The surface that the binder covers on this M24 family metallopeptidase, from an Anaerolineae bacterium, is the exposed edge of a long β-strand, together with a neighboring hydrophobic patch formed partly by the target's C-terminal loop. A strand edge offers backbone hydrogen bonds to a partner strand, while the side chains on either face offer places to pack.

The target sequence is: MDWGCIVDGYSSDITRTFAVGEIDAESRRMYETVKLANEQGVCASGPDVLCEAVDTAARDVIDDSGYGEYFIHRTGHGLGIEGHEPPSMMQGNTEPLRPGNLFTVEPGIYIPGKGGVRIEDDIYITETGYRCLTSFTRELITVG

The starting design, a 64-residue minibinder, is: LSEKRDGLLDIHITIVVSDDKLTIYFSDLLFDPDEYKEVIREIAKIFAENFGFDEDSVKFVLLN

Predicted complex (target, then binder):
Amino acid sequence: MDWGCIVDGYSSDITRTFAVGEIDAESRRMYETVKLANEQGVCASGPDVLCEAVDTAARDVIDDSGYGEYFIHRTGHGLGIEGHEPPSMMQGNTEPLRPGNLFTVEPGIYIPGKGGVRIEDDIYITETGYRCLTSFTRELITVG
Amino acid sequence: LSEKRDGLLDIHITIVVSDDKLTIYFSDLLFDPDEYKEVIREIAKIFAENFGFDEDSVKFVLLN
Repeated sequence: MDWGCIVDGYSSDITRTFAVGEIDAESRRMYETVKLANEQGVCASGPDVLCEAVDTAARDVIDDSGYGEYFIHRTGHGLGIEGHEPPSMMQGNTEPLRPGNLFTVEPGIYIPGKGGVRIEDDIYITETGYRCLTSFTRELITVG
Repeated sequence: LSEKRDGLLDIHITIVVSDDKLTIYFSDLLFDPDEYKEVIREIAKIFAENFGFDEDSVKFVLLN
């Protein structure tokens, strides 16, 4: 099994949202919206892509769904020894991605009184594209 | 009082592999883990199975 960066002495960050018991139709729609946003941000990633374009790819999905006011943070940030470091996947960051960059794609929707969804993957930029290092399904899993 | 609620549950984990053992750190919890103990155990087993570890080779740690 290829875990990417999960090898003896290494760590990887993953966020997944689970369904506990029954969920209503809006919760399912929130989940599917964030899942698509994550997929679009990941798929937009590559060398020479501006960091803001990764954010735009994810944010546009959530905005088009009508949930835009609930996506209250940047799409992602760099991973390194100090945790949260550059580059930030956010509007206004016009730095291009380079091979060797390692960062998160973690769009989320948080509706007060209703709940939240966040799906986070770790992305590594290669010479020709990207690798998603977090090998876990993005399909909704029900527990409880 | 309820110890579990229906709905969506955000699970942020950091996975560390050392000496053929998997340690799963649950962190950044937006909920009271004591209210979801059985669910958290079920989720931890799902992650362990996904990464190919037997239950006896996995350690679960809840972080604040």

Every structure and outcome described here is a computed prediction, and no binding has been measured.

The binder's first strand runs antiparallel to the target's, with binder Gly7, Leu9, Ile11, Ile13 and Ile15 making backbone hydrogen bonds to target Val20, Phe18, Arg16, Ile14 and Ser12, respectively. Its first helix lies over target Phe18, Val20, Phe136, Ile141 and Val143. All substitutions are in the binder, and each mutant is built on and compared with the template, meaning the best design so far.

G7W+D19K+L30W is expected to be a weaker binder than the starting design. Binder Trp7 keeps the backbone bond to target Val20 and adds packing on Ile23, while Lys19 only grazes target Asp8. Loop residue 30 trades target Tyr110 for Gly115 and Gly116, and binder Ile15 loses target Ile6. Added aromatic surface need not improve the overall fit.

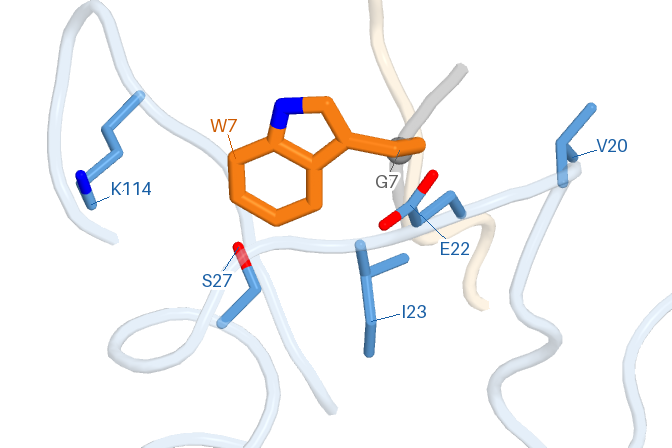
G7W near target Val20, Ile23 and Ser27, with the old side chain in gray, the new one in orange and target residues in blue. Only one of the repeated predictions is pictured each time, with dashes for its possible hydrogen bonds; a bond that most other predictions lack is treated as absent in the text.

G7I+T14V+F47Y is less likely to bind, by the model. Binder Ile7 preserves the strand pairing, and Tyr47 in the helix still rests on target Phe18 and Phe136. Binder Val14 packs on target Ser11 but cannot make threonine's hydrogen bond to Asp13. Removing a hydroxyl from a polar site and adding one to a hydrophobic site could both be costly.

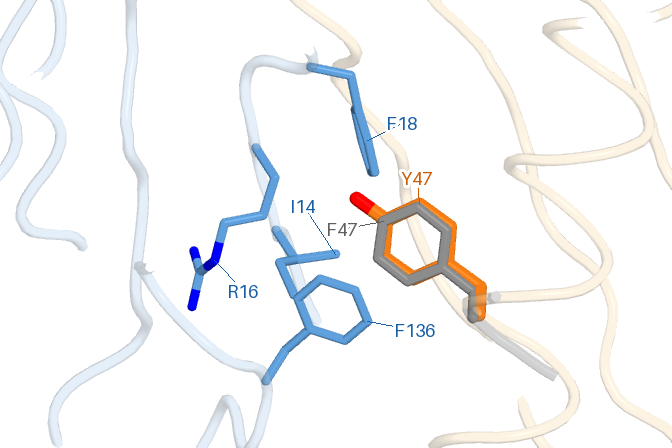
F47Y among target Ile14, Arg16, Phe18 and Phe136.

With L22F+F53Y, predicted binding is about unchanged, and the template stays. Binder Leu22, in the second strand, brushes target Trp3, and loop residue Phe53 packs against it; neither replacement holds a steady contact. The binder's first strand also loses target Ile6 while gaining Ala19 and Val117. Packing near the target's N-terminus may therefore be dispensable.

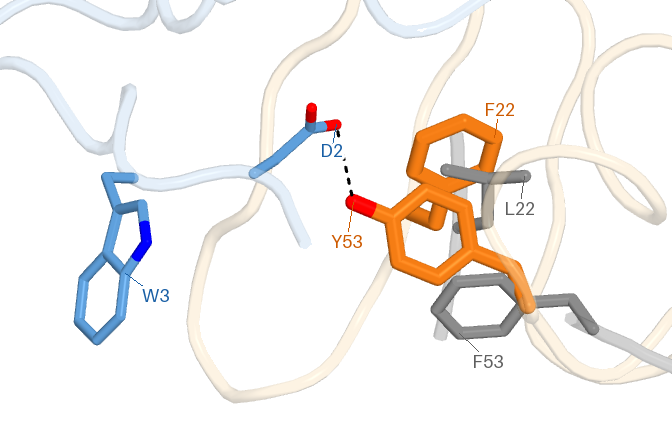
L22F and F53Y with target Asp2 and Trp3.

The model makes L8Y+T14H+I15S less likely to bind. Binder Leu8 nestles among target Thr17, Ile23 and Ser27, whereas Tyr8 gives up that packing and makes a backbone bond to target Val20. Binder His14 loses the hydrogen bond to target Asp13, and Ser15 loses the packing on target Ile6. The strand seems to need side-chain fit as well as backbone pairing.

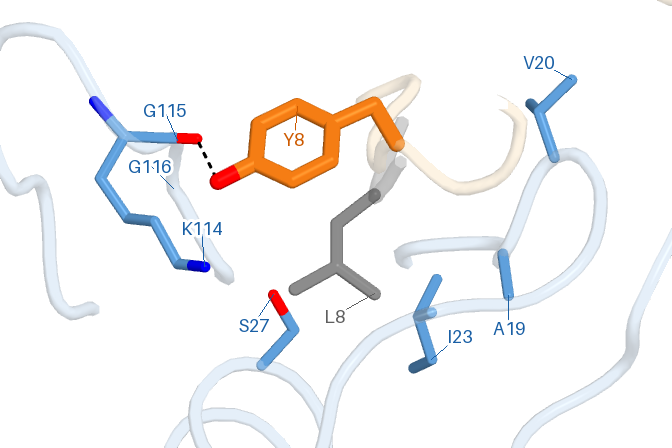
L8Y near target Ala19, Val20, Ile23 and Ser27.

L8Q+I43Y+N50W is expected to be a far weaker binder. The model cannot place it reliably, so only the old contacts can guide us. Binder Leu8 turns polar, Ile43 becomes a large ring where it met target Phe18 and Val143, and Asn50 loses the amide that bonded to the backbone of target Ser135. Any of these could be responsible.

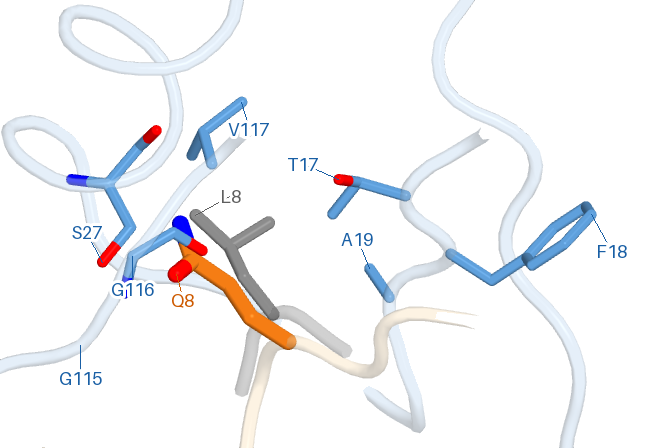
L8Q with target Thr17, Ala19, Ser27 and Val117.

For G7P+E42P, the expectation is a weaker binder. Binder Pro7 retains the backbone bond to target Val20 and reaches Ile23. In the helix, Glu42 packs on target Val143 and bonds to the backbone of Gly144, but its replacement only skims Val143. Binder Ile11 also loses target Phe18. Proline lacks a backbone NH and may distort the helix.

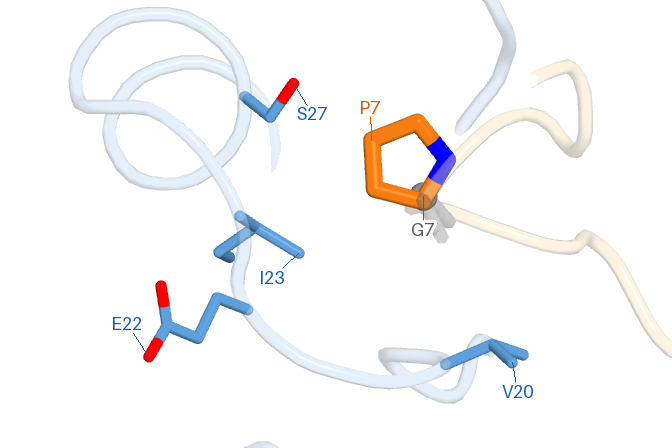
G7P beside target Val20, Glu22 and Ile23.

R5W+F51W is about as likely to bind as the template, by the model, and is not kept. Binder loop residue 5 loses its faint touch on target Val20. At the end of the helix, Phe51 bonds through its backbone to target Trp3 and packs on Ile6; the new tryptophan packs on Trp3 and bonds to the backbone of target Ser135. These peripheral sites appear to tolerate bulk.

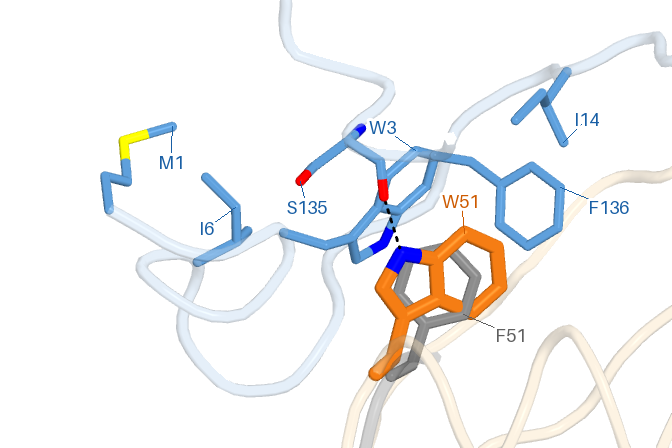
F51W among target Trp3, Ile6, Ser135 and Phe136.

A weaker binder is expected from L9K+E42Q. Both positions keep their contacts, residue 9 with target Phe18 and Val20 and residue 42 with target Val143 and Gly144, although the far end of the binder strand loses target Ile6. The contacts explain little here. One possibility is that lysine's charge sits poorly beside the hydrophobic patch.

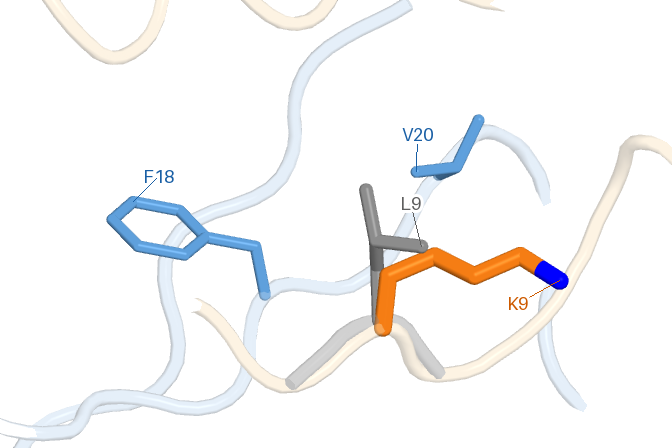
L9K beside target Phe18 and Val20.

L9I+D10N+E42D leaves predicted binding about the same, so the starting design remains the template. Binder Ile9 does what leucine did, and Asn10 keeps the hydrogen bond to target Thr17 while adding another to the backbone of Gly116. The binder's shorter Asp42 lets go of the target's C-terminus. Either that contact matters little or gains elsewhere offset it.

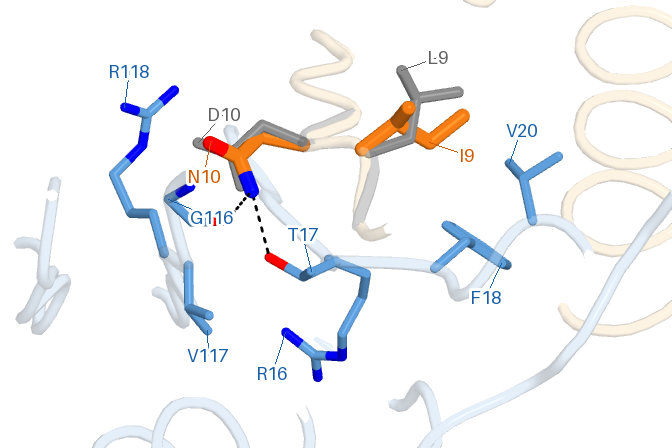
L9I and D10N with target Thr17, Phe18, Val20 and Gly116.

D6G+G7R is more likely to bind, by the model, and becomes the template. Binder Asp6 lay against target Gly21 and bonded to the backbone of Glu22; glycine instead pairs its backbone with target Val20. Binder Arg7 keeps its own backbone bond to Val20, and Leu8 picks up target Ala19, as it also does in several rejected mutants. Glycine's flexibility may help the start of the strand settle, but the two substitutions are not tested separately.

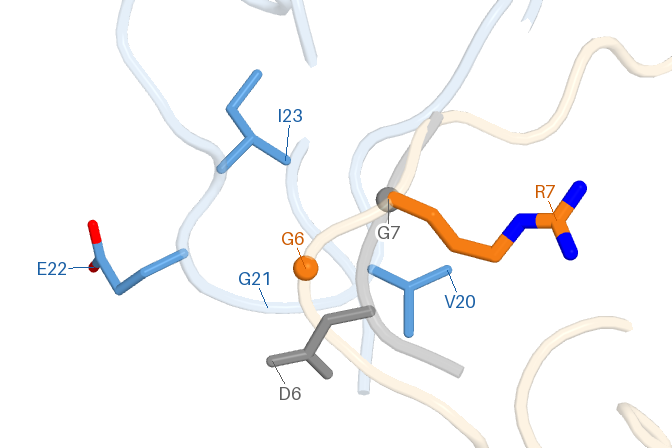
D6G and G7R alongside target Val20, Gly21, Glu22 and Ile23.

On this template, L8I+E42A+F47Y is far less likely to bind, by the model. No dependable arrangement of the complex emerges. Isoleucine changes the branching of binder residue 8 beside target Thr17 and Ile23, alanine removes the reach to target Val143 and Gly144, and tyrosine adds a hydroxyl near target Phe18 and Phe136. Modest chemical changes can be serious in combination.

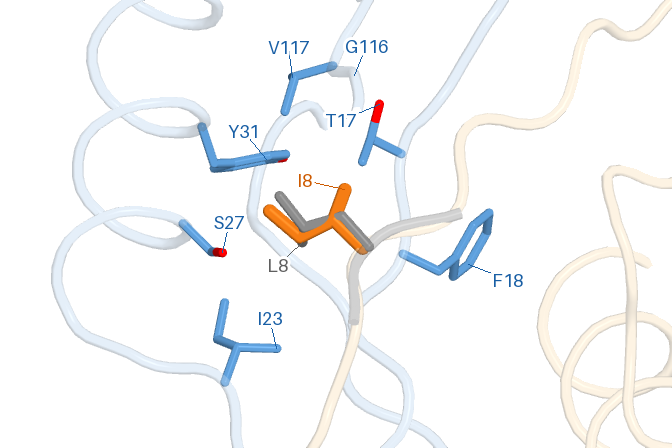
L8I with target Thr17, Ile23, Ser27 and Tyr31.

V17P+N50H is expected to bind more weakly. Binder Val17 makes only light contact in this template, and Pro17 packs on target Gly9 and Tyr10, though proline generally suits strands poorly. Binder His50 stays on target Phe136 but loses the bond to Ser135, and binder Ile46 leaves target Ile141. A looser hold on the C-terminal loop may outweigh the new packing.

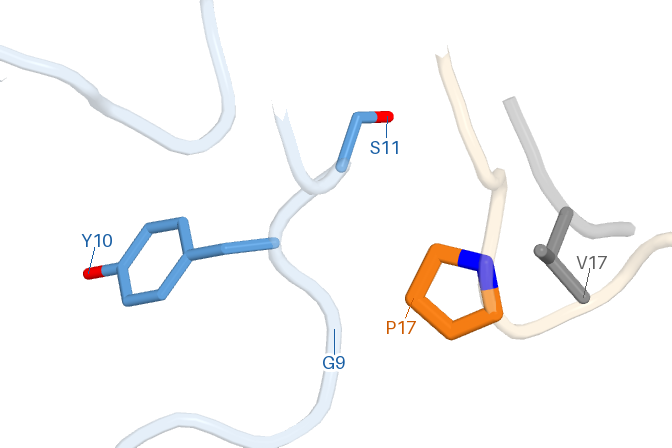
V17P near target Gly9, Tyr10 and Ser11, with the old binder laid onto the new pose.

The model finds R7K+H12W+I43W much less likely to bind. Its placement is too uncertain for contacts to be read. In the template, binder Arg7 pairs through its backbone, His12 lightly touches a largely polar area including target Asp13, Arg118 and Glu120, and Ile43 fits against target Phe18 and Val143. Tryptophan could be too bulky at either of the latter sites.

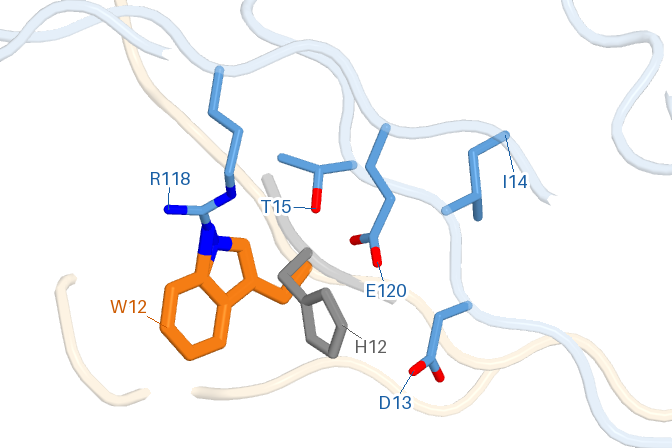
H12W with target Asp13, Thr15, Arg118 and Glu120.

D10I+I11V+I13L is expected to be a stronger binder, and all three substitutions join the template. Binder Asp10 formed a salt bridge with target Arg118, whereas isoleucine packs against target Tyr110, Gly116, Val117 and Arg118. Binder Val11 and Leu13 preserve the strand pairing and the packing on target Phe18 and Ile14, and binder Phe47 gains target Arg16. Burying nonpolar surface at position 10 plausibly pays more than the salt bridge did, although the other two changes may contribute.

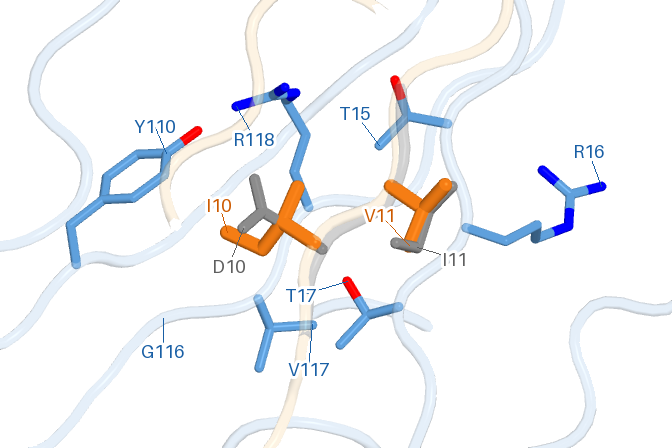
D10I and I11V with target Arg16, Tyr110, Gly116, Val117 and Arg118.

From I43L+N50E, a much weaker binder is expected. Binder Leu43 keeps target Phe18 but no longer reaches Val143. Binder Glu50 stays on target Phe136 without bonding to the backbone of Ser135, consistent with a carboxylate being unable to donate a hydrogen bond. Binder Phe47 also loses target Ile14 and Arg16, suggesting that the helix sits less snugly.

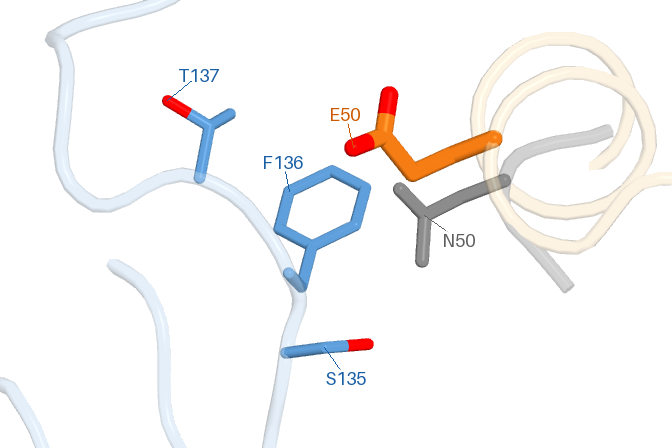
N50E beside target Ser135, Phe136 and Thr137.

By the model, G6R+L8F+S18N is far less likely to bind. Binder Arg6 loses glycine's backbone bond to target Val20, and Asn18 loses a slight touch on target Asp8. Binder Phe8 keeps leucine's partners and extends to target Tyr31, Val117 and Leu140. Touching more residues does not guarantee a better fit: the ring may crowd its site, or losing the glycine may dominate.

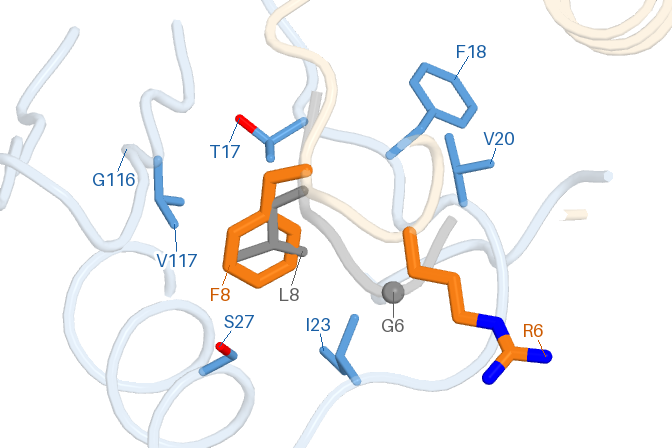
G6R and L8F with target Thr17, Val20, Ile23, Ser27 and Val117.

T14S+E42A+N50T is predicted to be a weaker binder. Binder Ser14 retains the hydrogen bond to target Asp13 but not the packing on Ser11. Binder Ala42 hardly reaches target Val143, and neither it nor Thr50 keeps its hydrogen bond to the target's backbone. Binder Gly6 also switches from target Val20 to Glu22. Shorter helix side chains may leave the C-terminal loop less securely held.

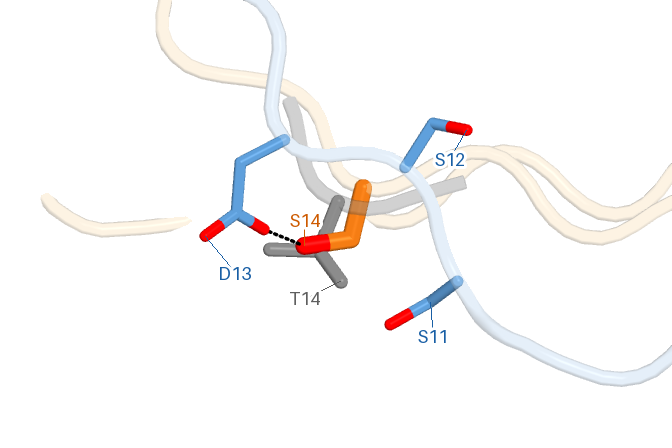
T14S next to target Ser11, Ser12 and Asp13.

With L30S+I43R+F51M, binding is far less likely, by the model. Binder Ser30 loses a marginal contact with target Tyr110, and Met51 exchanges a light touch on target Ser135 for packing on Trp3. Binder Arg43 abandons target Phe18 and Val143 for Ile141, while binder Val39 and Glu42 lose packing on target Val20 and Val143, respectively. A long, charged side chain probably fits this hydrophobic site badly.

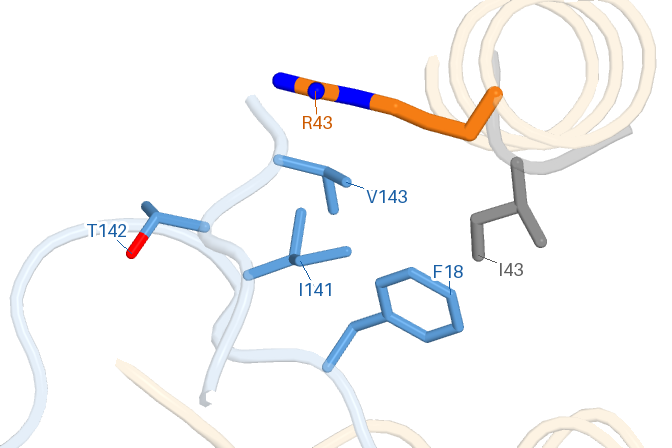
I43R with target Phe18, Ile141, Thr142 and Val143.

K4Q+V17P is expected to give a weaker binder. Binder Gln4 loses a glancing contact with target Val20. Where Val17 brushed target Asp8, proline packs on target Tyr10 and Ser11. Binder Ile15 loses target Ile14, Leu8 loses target Ala19, and Gly6 shifts to target Glu22, which suggests that proline disturbs how the strand lies.

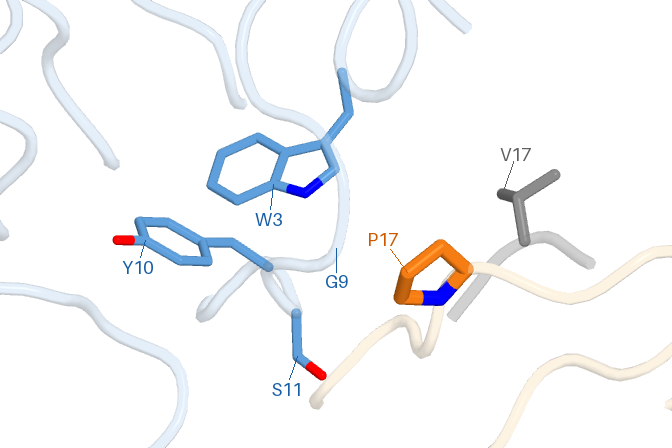
V17P with target Trp3, Gly9, Tyr10 and Ser11.

The best design overall carries D6G+G7R+D10I+I11V+I13L. It is expected to be a far stronger binder than the starting design, and its interface is predicted with confidence.

Its sequence is: LSEKRGRLLIVHLTIVVSDDKLTIYFSDLLFDPDEYKEVIREIAKIFAENFGFDEDSVKFVLLN

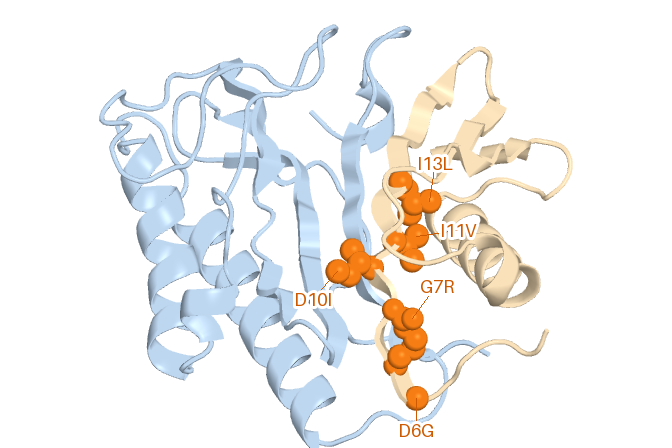
The final complex, with the target in pale blue, the binder in pale orange and side chains that differ from the start as orange spheres.

For this target, the predictions favor a binder strand paired along the edge from target Ser12 to Val20, backed by a helix covering the hydrophobic patch. Since every mutant combines substitutions, preferences at single positions are inferences. On the binder strand, they point to Gly6 with Arg7, leucine at 8 against target Thr17 and Ile23, and aliphatic side chains at 9, 11, 13 and 15. Isoleucine at 10 suits the surface around target Tyr110 and Val117, and threonine at 14 suits target Ser11 and Asp13.

On the binder helix, the predictions favor isoleucine at 43 against target Phe18 and Val143, phenylalanine at 47 against target Phe18 and Phe136, and asparagine at 50 to bond with the backbone of target Ser135. Binder Val39 and Ile46 complete the hydrophobic face, while positions 5, 22, 51 and 53 appear more forgiving. The predictions argue against proline in the strand or helix, and against charges or hydroxyls facing the hydrophobic patch. They also argue against replacing binder Leu8, Ile43 or Asn50, since every mutant that does so is expected to bind more weakly, even when the new side chain closely resembles the old.